# Designing a minibinder for a bacterial LysR family regulator

The target is a bacterial LysR family transcriptional regulator, possibly just one domain of it: MNKTKNLNRDVFVRVDTLMNELKISKALAYRLMKEMNDELRSQGYLTISGRVPKAYYHARFFGMGVEKS

The starting design is a 76-residue minibinder: SDEDEEAVTMRVITVAFQVMRRVKEARSGDPKAIRRLRRAARKVRSMIRRHEKRGNDDLVNFLRFVLSKAEAVLSQ

Backbone model:
């Protein structure tokens, strides 16, 4: 029935990605994910514990795109 | 169990988010945004020196990542 759960891995980043790309410990990476998800929840988005939307993470730390709004 | 460590970590995270926002703004080439980013980079360098003295290598690595993104824009 739930054959497509791998799709969530394509649109989200997990702690290992933060550790590797930001060169930080697992503890700090989880702290950052919590802060990003708290911010998203304050804007009315639903969040998943232990995951952060890939687009949000890349925009926040890599400046993806030059969209102003 | 040390509230000072938690507060320090939260301060670093808050500063990092603010700097990355200024990196994004400065990519447009706006001179005022670039000046704000340059000031923010100086603050990050100061924070790195402080945390090196305290042996907070995890926070230093994170701040160095943030600084590298700011410097990439400022060197253009």
């Amino acid at each position: 029935m739930n054959k497509t759960k791998n799709l969530n891995r394509d649109v989200f980043v997990r702690v290992d990605t933060l550790m590797n790309e930001l060169k930080i410990s697992k503890a700090l990476a989880y702290r950052l994910m919590k802060e990003m998800n708290d911010e998203l929840r304050s804007q009315g988005y639903l969040t998943i514990s232990g995951r952060v939307p890939k687009a949000y993470y890349h925009a926040r730390f890599f400046g993806m795109g030059v969209e102003k709004s | 169990s040390d509230e000072d460590e938690e507060a320090v970590t939260m301060r670093v995270i808050t500063v990092a988010f603010q700097v990355m926002r200024r990196v994004k703004e400065a990519r447009s080439g706006d001179p005022k945004a670039i000046r704000r980013l340059r000031r923010a980079a100086r603050k990050v360098r100061s924070m790195i020196r402080r945390h090196e003295k305290r042996g907070n290598d995890d926070l230093v690595n994170f701040l160095r990542f943030v600084l590298s993104k700011a410097e990439a824009v400022l060197s253009q």

All structures and binding outcomes here are computed predictions, not measurements.

## Trial 1: R21D

The binder's R21, on helix 1, sits near the target's R60, another positive charge. What happens if it becomes aspartate?

Computed binding goes up, and R21D is carried forward. D21 forms a salt bridge with R60, so the gain probably comes from turning repulsion into attraction.

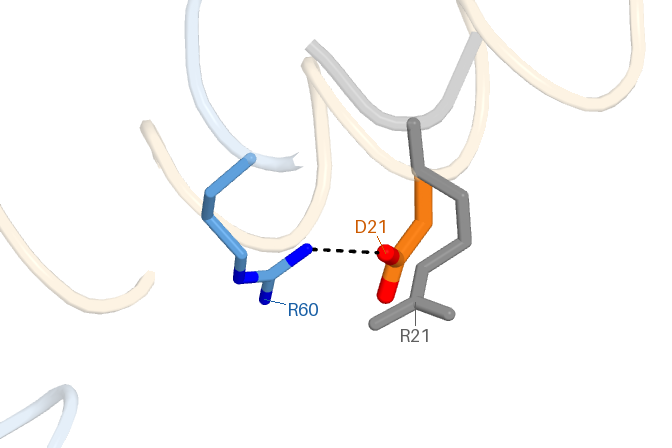
R21D beside the target's R60, with the old side chain in gray, the new one in orange and target residues in blue. Dashes in these pictures mark polar contacts in a single prediction; the description keeps to bonds found in a majority of the models.

## Trial 2: F65L

On binder helix 3, F65 rests against the target's L22, F61 and F62. Can leucine do the same job?

Computed binding drops sharply, and the change is discarded. The model cannot place the binder reliably. Leucine is hydrophobic too, but may lack the reach and flat face that suit two aromatic neighbors.

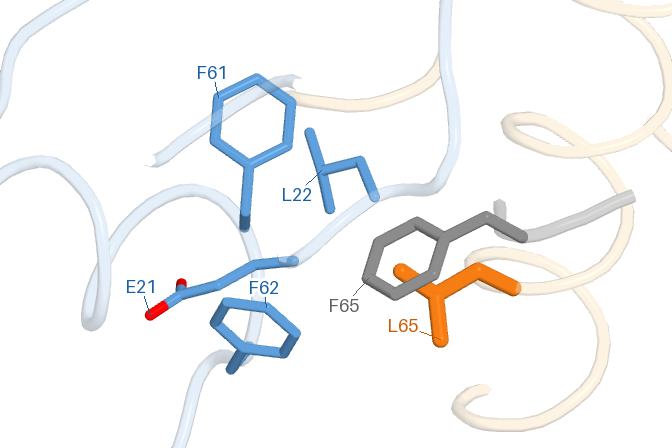
F65L with the target's E21, L22, F61 and F62.

## Trial 3: D21N+D58E

The binder's D21 pairs with the target's R60. Its D58, on helix 3, hydrogen-bonds to the side chain and backbone of target S25 and touches L28. How do two conservative changes fare?

Computed binding falls a long way, leaving no trustworthy structure, and neither stays. Asparagine gives up the salt bridge's charge, while glutamate may overshoot S25. Either could be responsible.

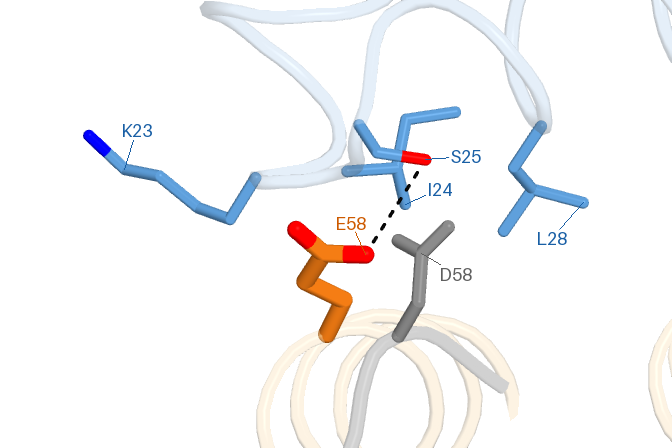
D58E with the target's K23, I24, S25 and L28.

## Trial 4: T9A+K69E

T9 on binder helix 1 grazes the target's L28 and R31, while K69 on helix 3 lies against target F62. What comes of trimming one and reversing the other's charge?

The pair lowers computed binding and is dropped. The binder's placement becomes uncertain. Glutamate offers less hydrocarbon than lysine to lay against a ring, though the lost threonine could matter too.

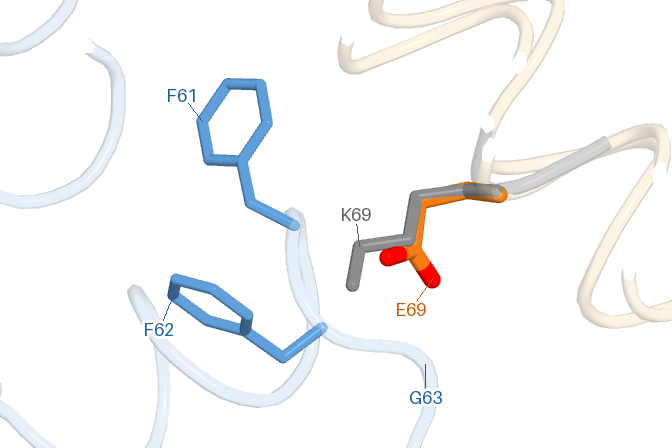
K69E with the target's F61, F62 and G63.

## Trial 5: E6D+I13T

On binder helix 1, E6 makes a salt bridge with the target's R31, and I13 nestles among target L28, R31, L32 and E35. Will smaller side chains serve?

Computed binding goes down, with no dependable arrangement of the complex, so both are set aside. Threonine may be too small and polar beside those leucines, but the shortened acid could also contribute.

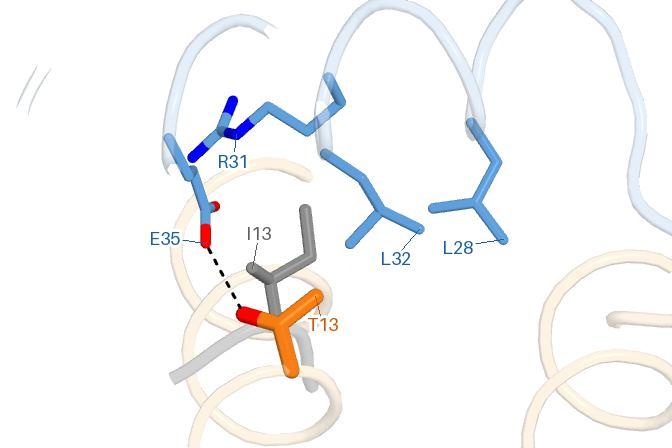
I13T with the target's L28, R31, L32 and E35.

## Trial 6: N61Y+K69Y

On helix 3, the binder's N61 hydrogen-bonds to the backbone of target K23, and K69 leans on target F62. What if both become tyrosine?

A steep fall in computed binding rules the pair out. The model finds no convincing fit. The rigid rings may be hard to accommodate, although the trial cannot single out either one.

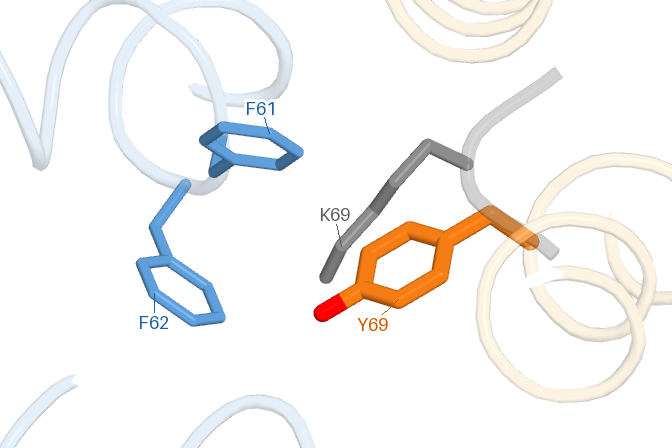
K69Y with the target's F61 and F62.

## Trial 7: M10F+R27K

On binder helix 1, M10 contacts the target's R31 and E35, while R27 only brushes target F62 and G63. Do phenylalanine and lysine make a difference?

Computed binding holds about level, and the running best stays as it is. F10 touches E35 but not R31, K27 remains peripheral, and the binder's M20 picks up target R60. These shifts may be minor or may cancel.

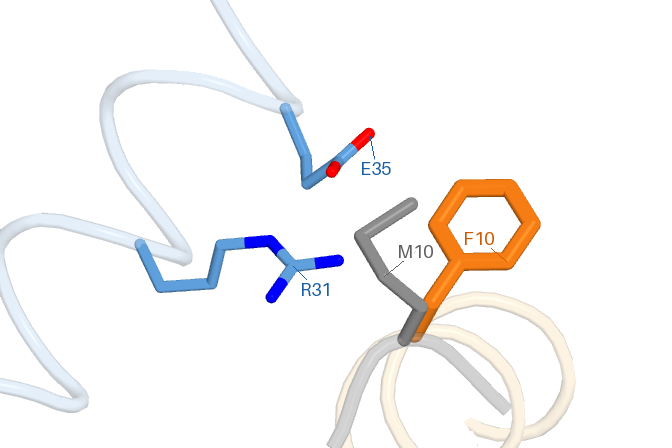
M10F with the target's R31 and E35.

## Trial 8: K69R

The binder's K69 lies against the target's F62. How does arginine, the other long, positive side chain, compare?

Computed binding rises, and K69R joins R21D in the running best. R69 makes only glancing contact with target F61 and F62, so the contacts do not explain the gain.

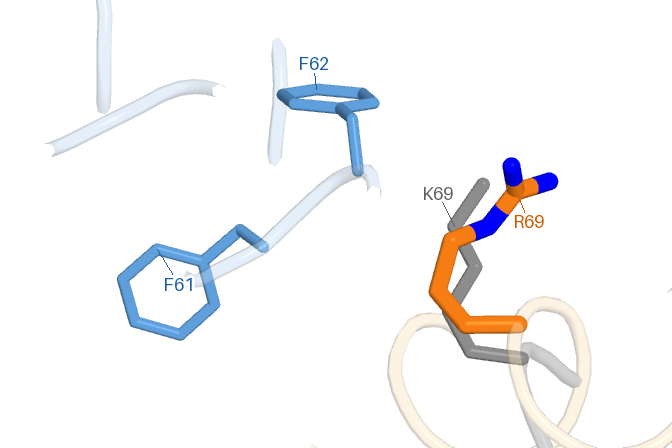
K69R with the target's F61 and F62.

## Trial 9: F62Y+R69Y

The binder's own F62, on helix 3, sits in a hydrophobic patch formed by target I24, L28, L32 and F61. Its R69 skims target F61 and F62. Does tyrosine suit these spots?

Computed binding plunges, the binder has no reliable position, and both changes are rejected. Burying a hydroxyl in that patch could be costly. However, Y69 has now appeared in two large losses and is also suspect.

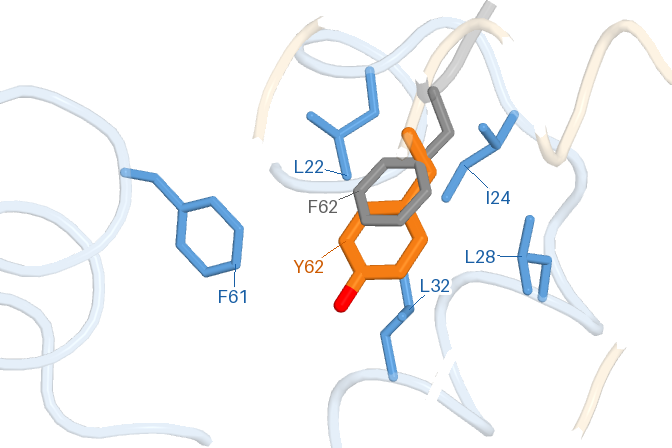
Binder change F62Y with the target's L22, I24, L28, L32 and F61.

## Trial 10: M20H

M20 on binder helix 1 presses against the target's R60 and F61. Can histidine take its place?

Computed binding goes down heavily, so methionine stays. No credible complex emerges. A shorter, polar ring probably cannot mold itself against F61 as the flexible, oily methionine does.

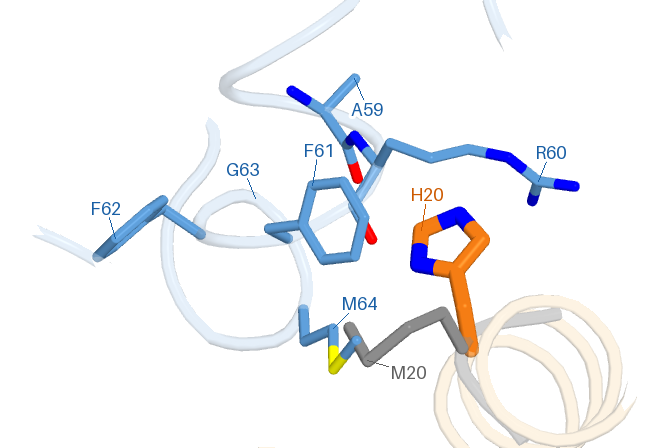
M20H with the target's A59 through M64.

## Trial 11: K24N+F62L

K24 on binder helix 1 has no lasting contact with the target, while the binder's F62 meets target I24, L28, L32 and F61. What do asparagine and leucine bring?

Together they raise computed binding, and both are kept. N24 hydrogen-bonds to the backbone of target A59. L62 retains only L28 and L32, and the binder's F17 now touches target M36. The new hydrogen bond or a better fit could explain the gain.

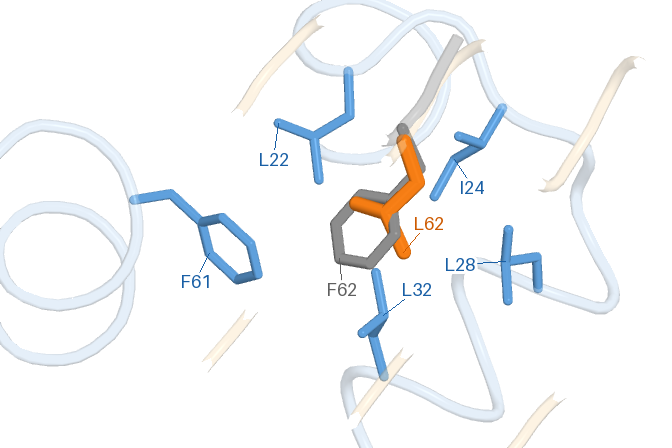
Binder change F62L with the target's L22, I24, L28, L32 and F61.

## Trial 12: E6R+F17L

The binder's E6 is salt-bridged to target R31, and F17, further along helix 1, contacts target E35, M36, R60 and F61. What follows from a charge reversal and a smaller hydrophobic side chain?

Computed binding climbs, and this becomes the running best. L17 touches target L32, M36, R60 and F61 and makes a backbone hydrogen bond with R60. The binder's N24 also bonds to R60's backbone, though its L62 loses target L32 and its R27 loses a hydrogen bond to target F62's backbone.

R6 lies against R31 despite their like charges. A snugger fit around L17 may outweigh that repulsion, but neither change is tested alone.

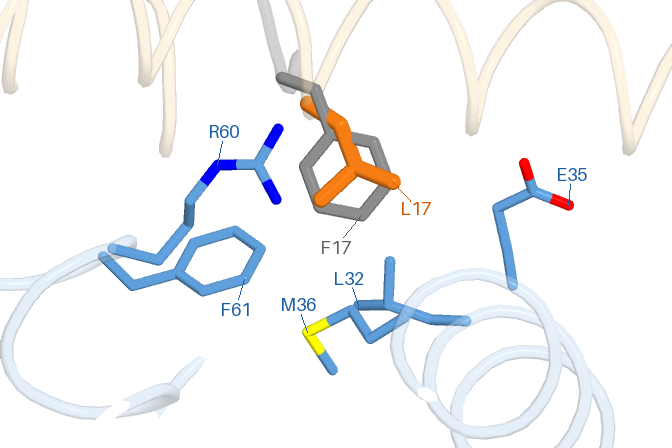
F17L with the target's L32, E35, M36, R60 and F61.

## Trial 13: R27K

The binder's R27 makes light contact with the target's F62 and G63. What does lysine do here as a single change?

Computed binding declines, and arginine is retained. K27 actually gains a hydrogen bond to target F62's backbone, so the contacts do not account for the loss. The level result in trial 7 came with an accompanying change and an earlier design.

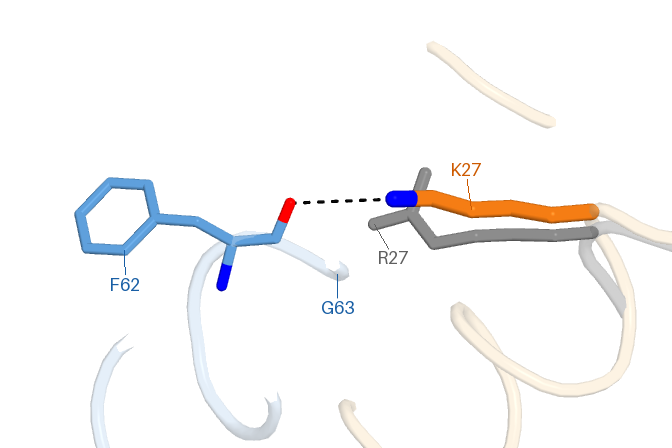
R27K with the target's F62 and G63.

## Trial 14: M20H+S46R

The binder's M20 still rests on target R60 and F61, while S46, on helix 2, has no consistent contact with the target. How does histidine fare alongside an arginine there?

Computed binding is far lower, with no well-defined complex, and the pair is abandoned. Given trial 10, M20H is the likelier cause, and the effect of S46R remains unknown.

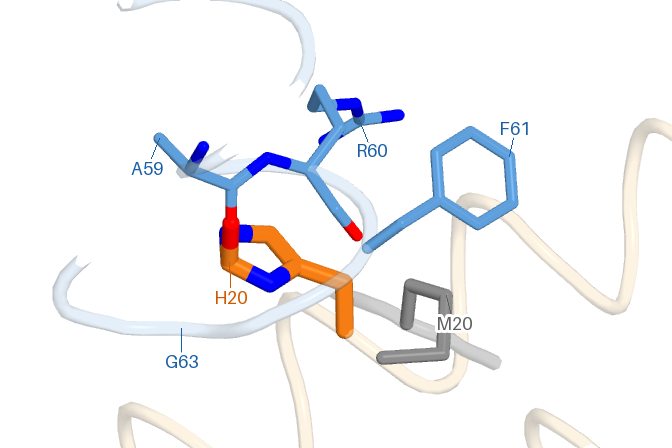
M20H with the target's A59, R60, F61 and G63.

## Trial 15: M10Q+N61R

The binder's M10 touches target E35, and its N61 hydrogen-bonds to the backbone of target K23. What do glutamine and arginine offer?

Computed binding is essentially unchanged, and neither is adopted. Q10 hydrogen-bonds to target R31 and E35, while R61 keeps the backbone bond and also lies along K23. The binder's R6 and T9 add contacts with R31. Such polar bonds may merely replace bonds to water.

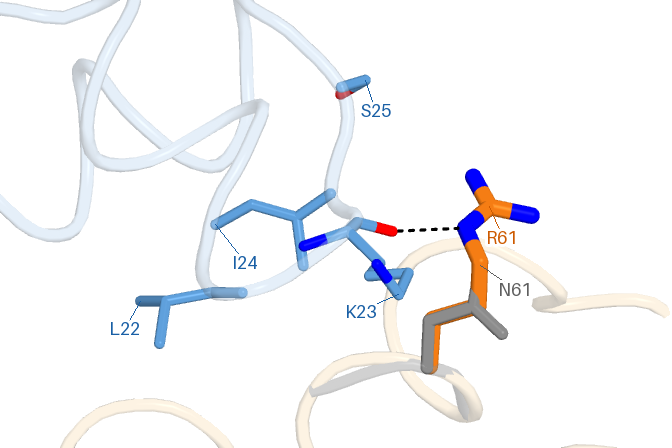
N61R with the target's L22, K23, I24 and S25.

## Trial 16: M20H

The surroundings of binder M20 have changed since trial 10, though it still contacts target R60 and F61. How does histidine alone do now?

Down goes computed binding, by a wide margin, and M20 remains. H20 touches target A59 and R60 and hydrogen-bonds to their backbones, but misses F61. The binder's L17 also loses target M36, and N24 loses its bond to R60. The new bonds apparently cannot make up for the lost hydrophobic contact and disturbed neighbors.

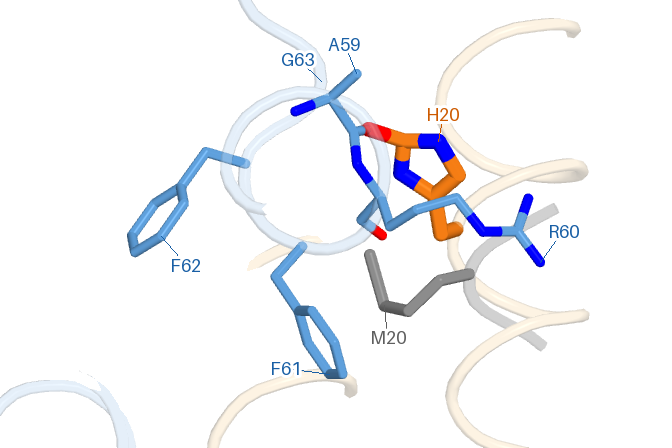
M20H with the target's A59 through G63.

## Trial 17: R27M

The binder's R27 sits at the fringe of target F62 and G63. Would an uncharged methionine suit it?

Computed binding goes down, and the change is left out. M27 makes no sustained contact, and the binder's L17 loses target M36. Since lysine alone also lowers the prediction, arginine's shape or hydrogen-bonding pattern may matter beyond its charge.

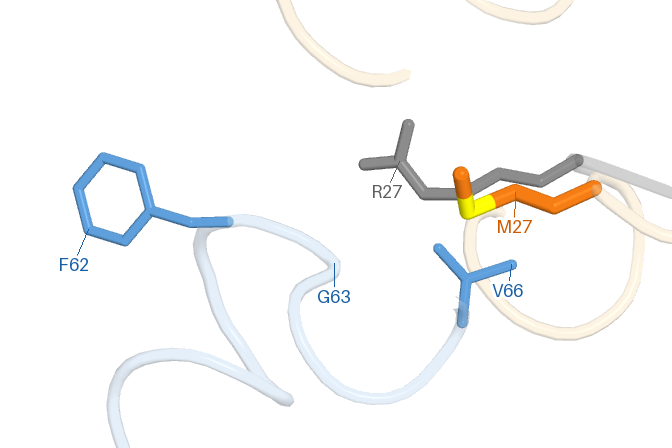
R27M with the target's F62, G63 and V66.

## The resulting design

The overall best comes from trial 12 and carries E6R+F17L+R21D+K24N+F62L+K69R. Its computed binding is far above the starting design's, and its interface is predicted with confidence.

Its sequence is: SDEDERAVTMRVITVALQVMDRVNEARSGDPKAIRRLRRAARKVRSMIRRHEKRGNDDLVNLLRFVLSRAEAVLSQ

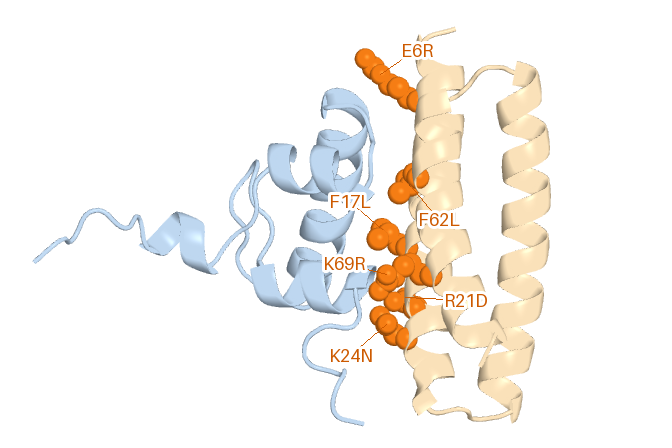
The whole final complex, with the target in pale blue, the binder in pale orange and side chains that differ from the start as orange spheres.

## What this target wants from a binder

The predictions favor hydrophobic side chains on binder helices 1 and 3, covering the target's L22, L28, L32, M36, F61 and F62. The clearest preferences are for methionine at binder position 20 and phenylalanine at 65. I13, L17, L59 and L62 complete this surface, with the leucines at 17 and 62 each supported only as part of a pair.

Around it, the predictions favor an acid at binder position 21, facing target R60, and arginine at 27 and 69, near target F62. In the final model, R69 both touches that residue and hydrogen-bonds to its backbone. The binder's N24 bonds to the backbone of target A59 and R60, D58 to S25, and N61 to the backbone of K23. Binder position 10 appears tolerant, and position 6 does not seem to require a salt bridge.

The changes to avoid, by these predictions, are histidine at binder position 20, leucine at 65, a return to arginine at 21, and lysine or methionine at 27. Tyrosine at 61, 62 or 69 and the changes D21N, D58E, E6D, I13T, T9A and K69E deserve caution, though they lose only in pairs. Extra hydrogen bonds do not reliably raise computed binding, especially when they come at the expense of hydrophobic contact.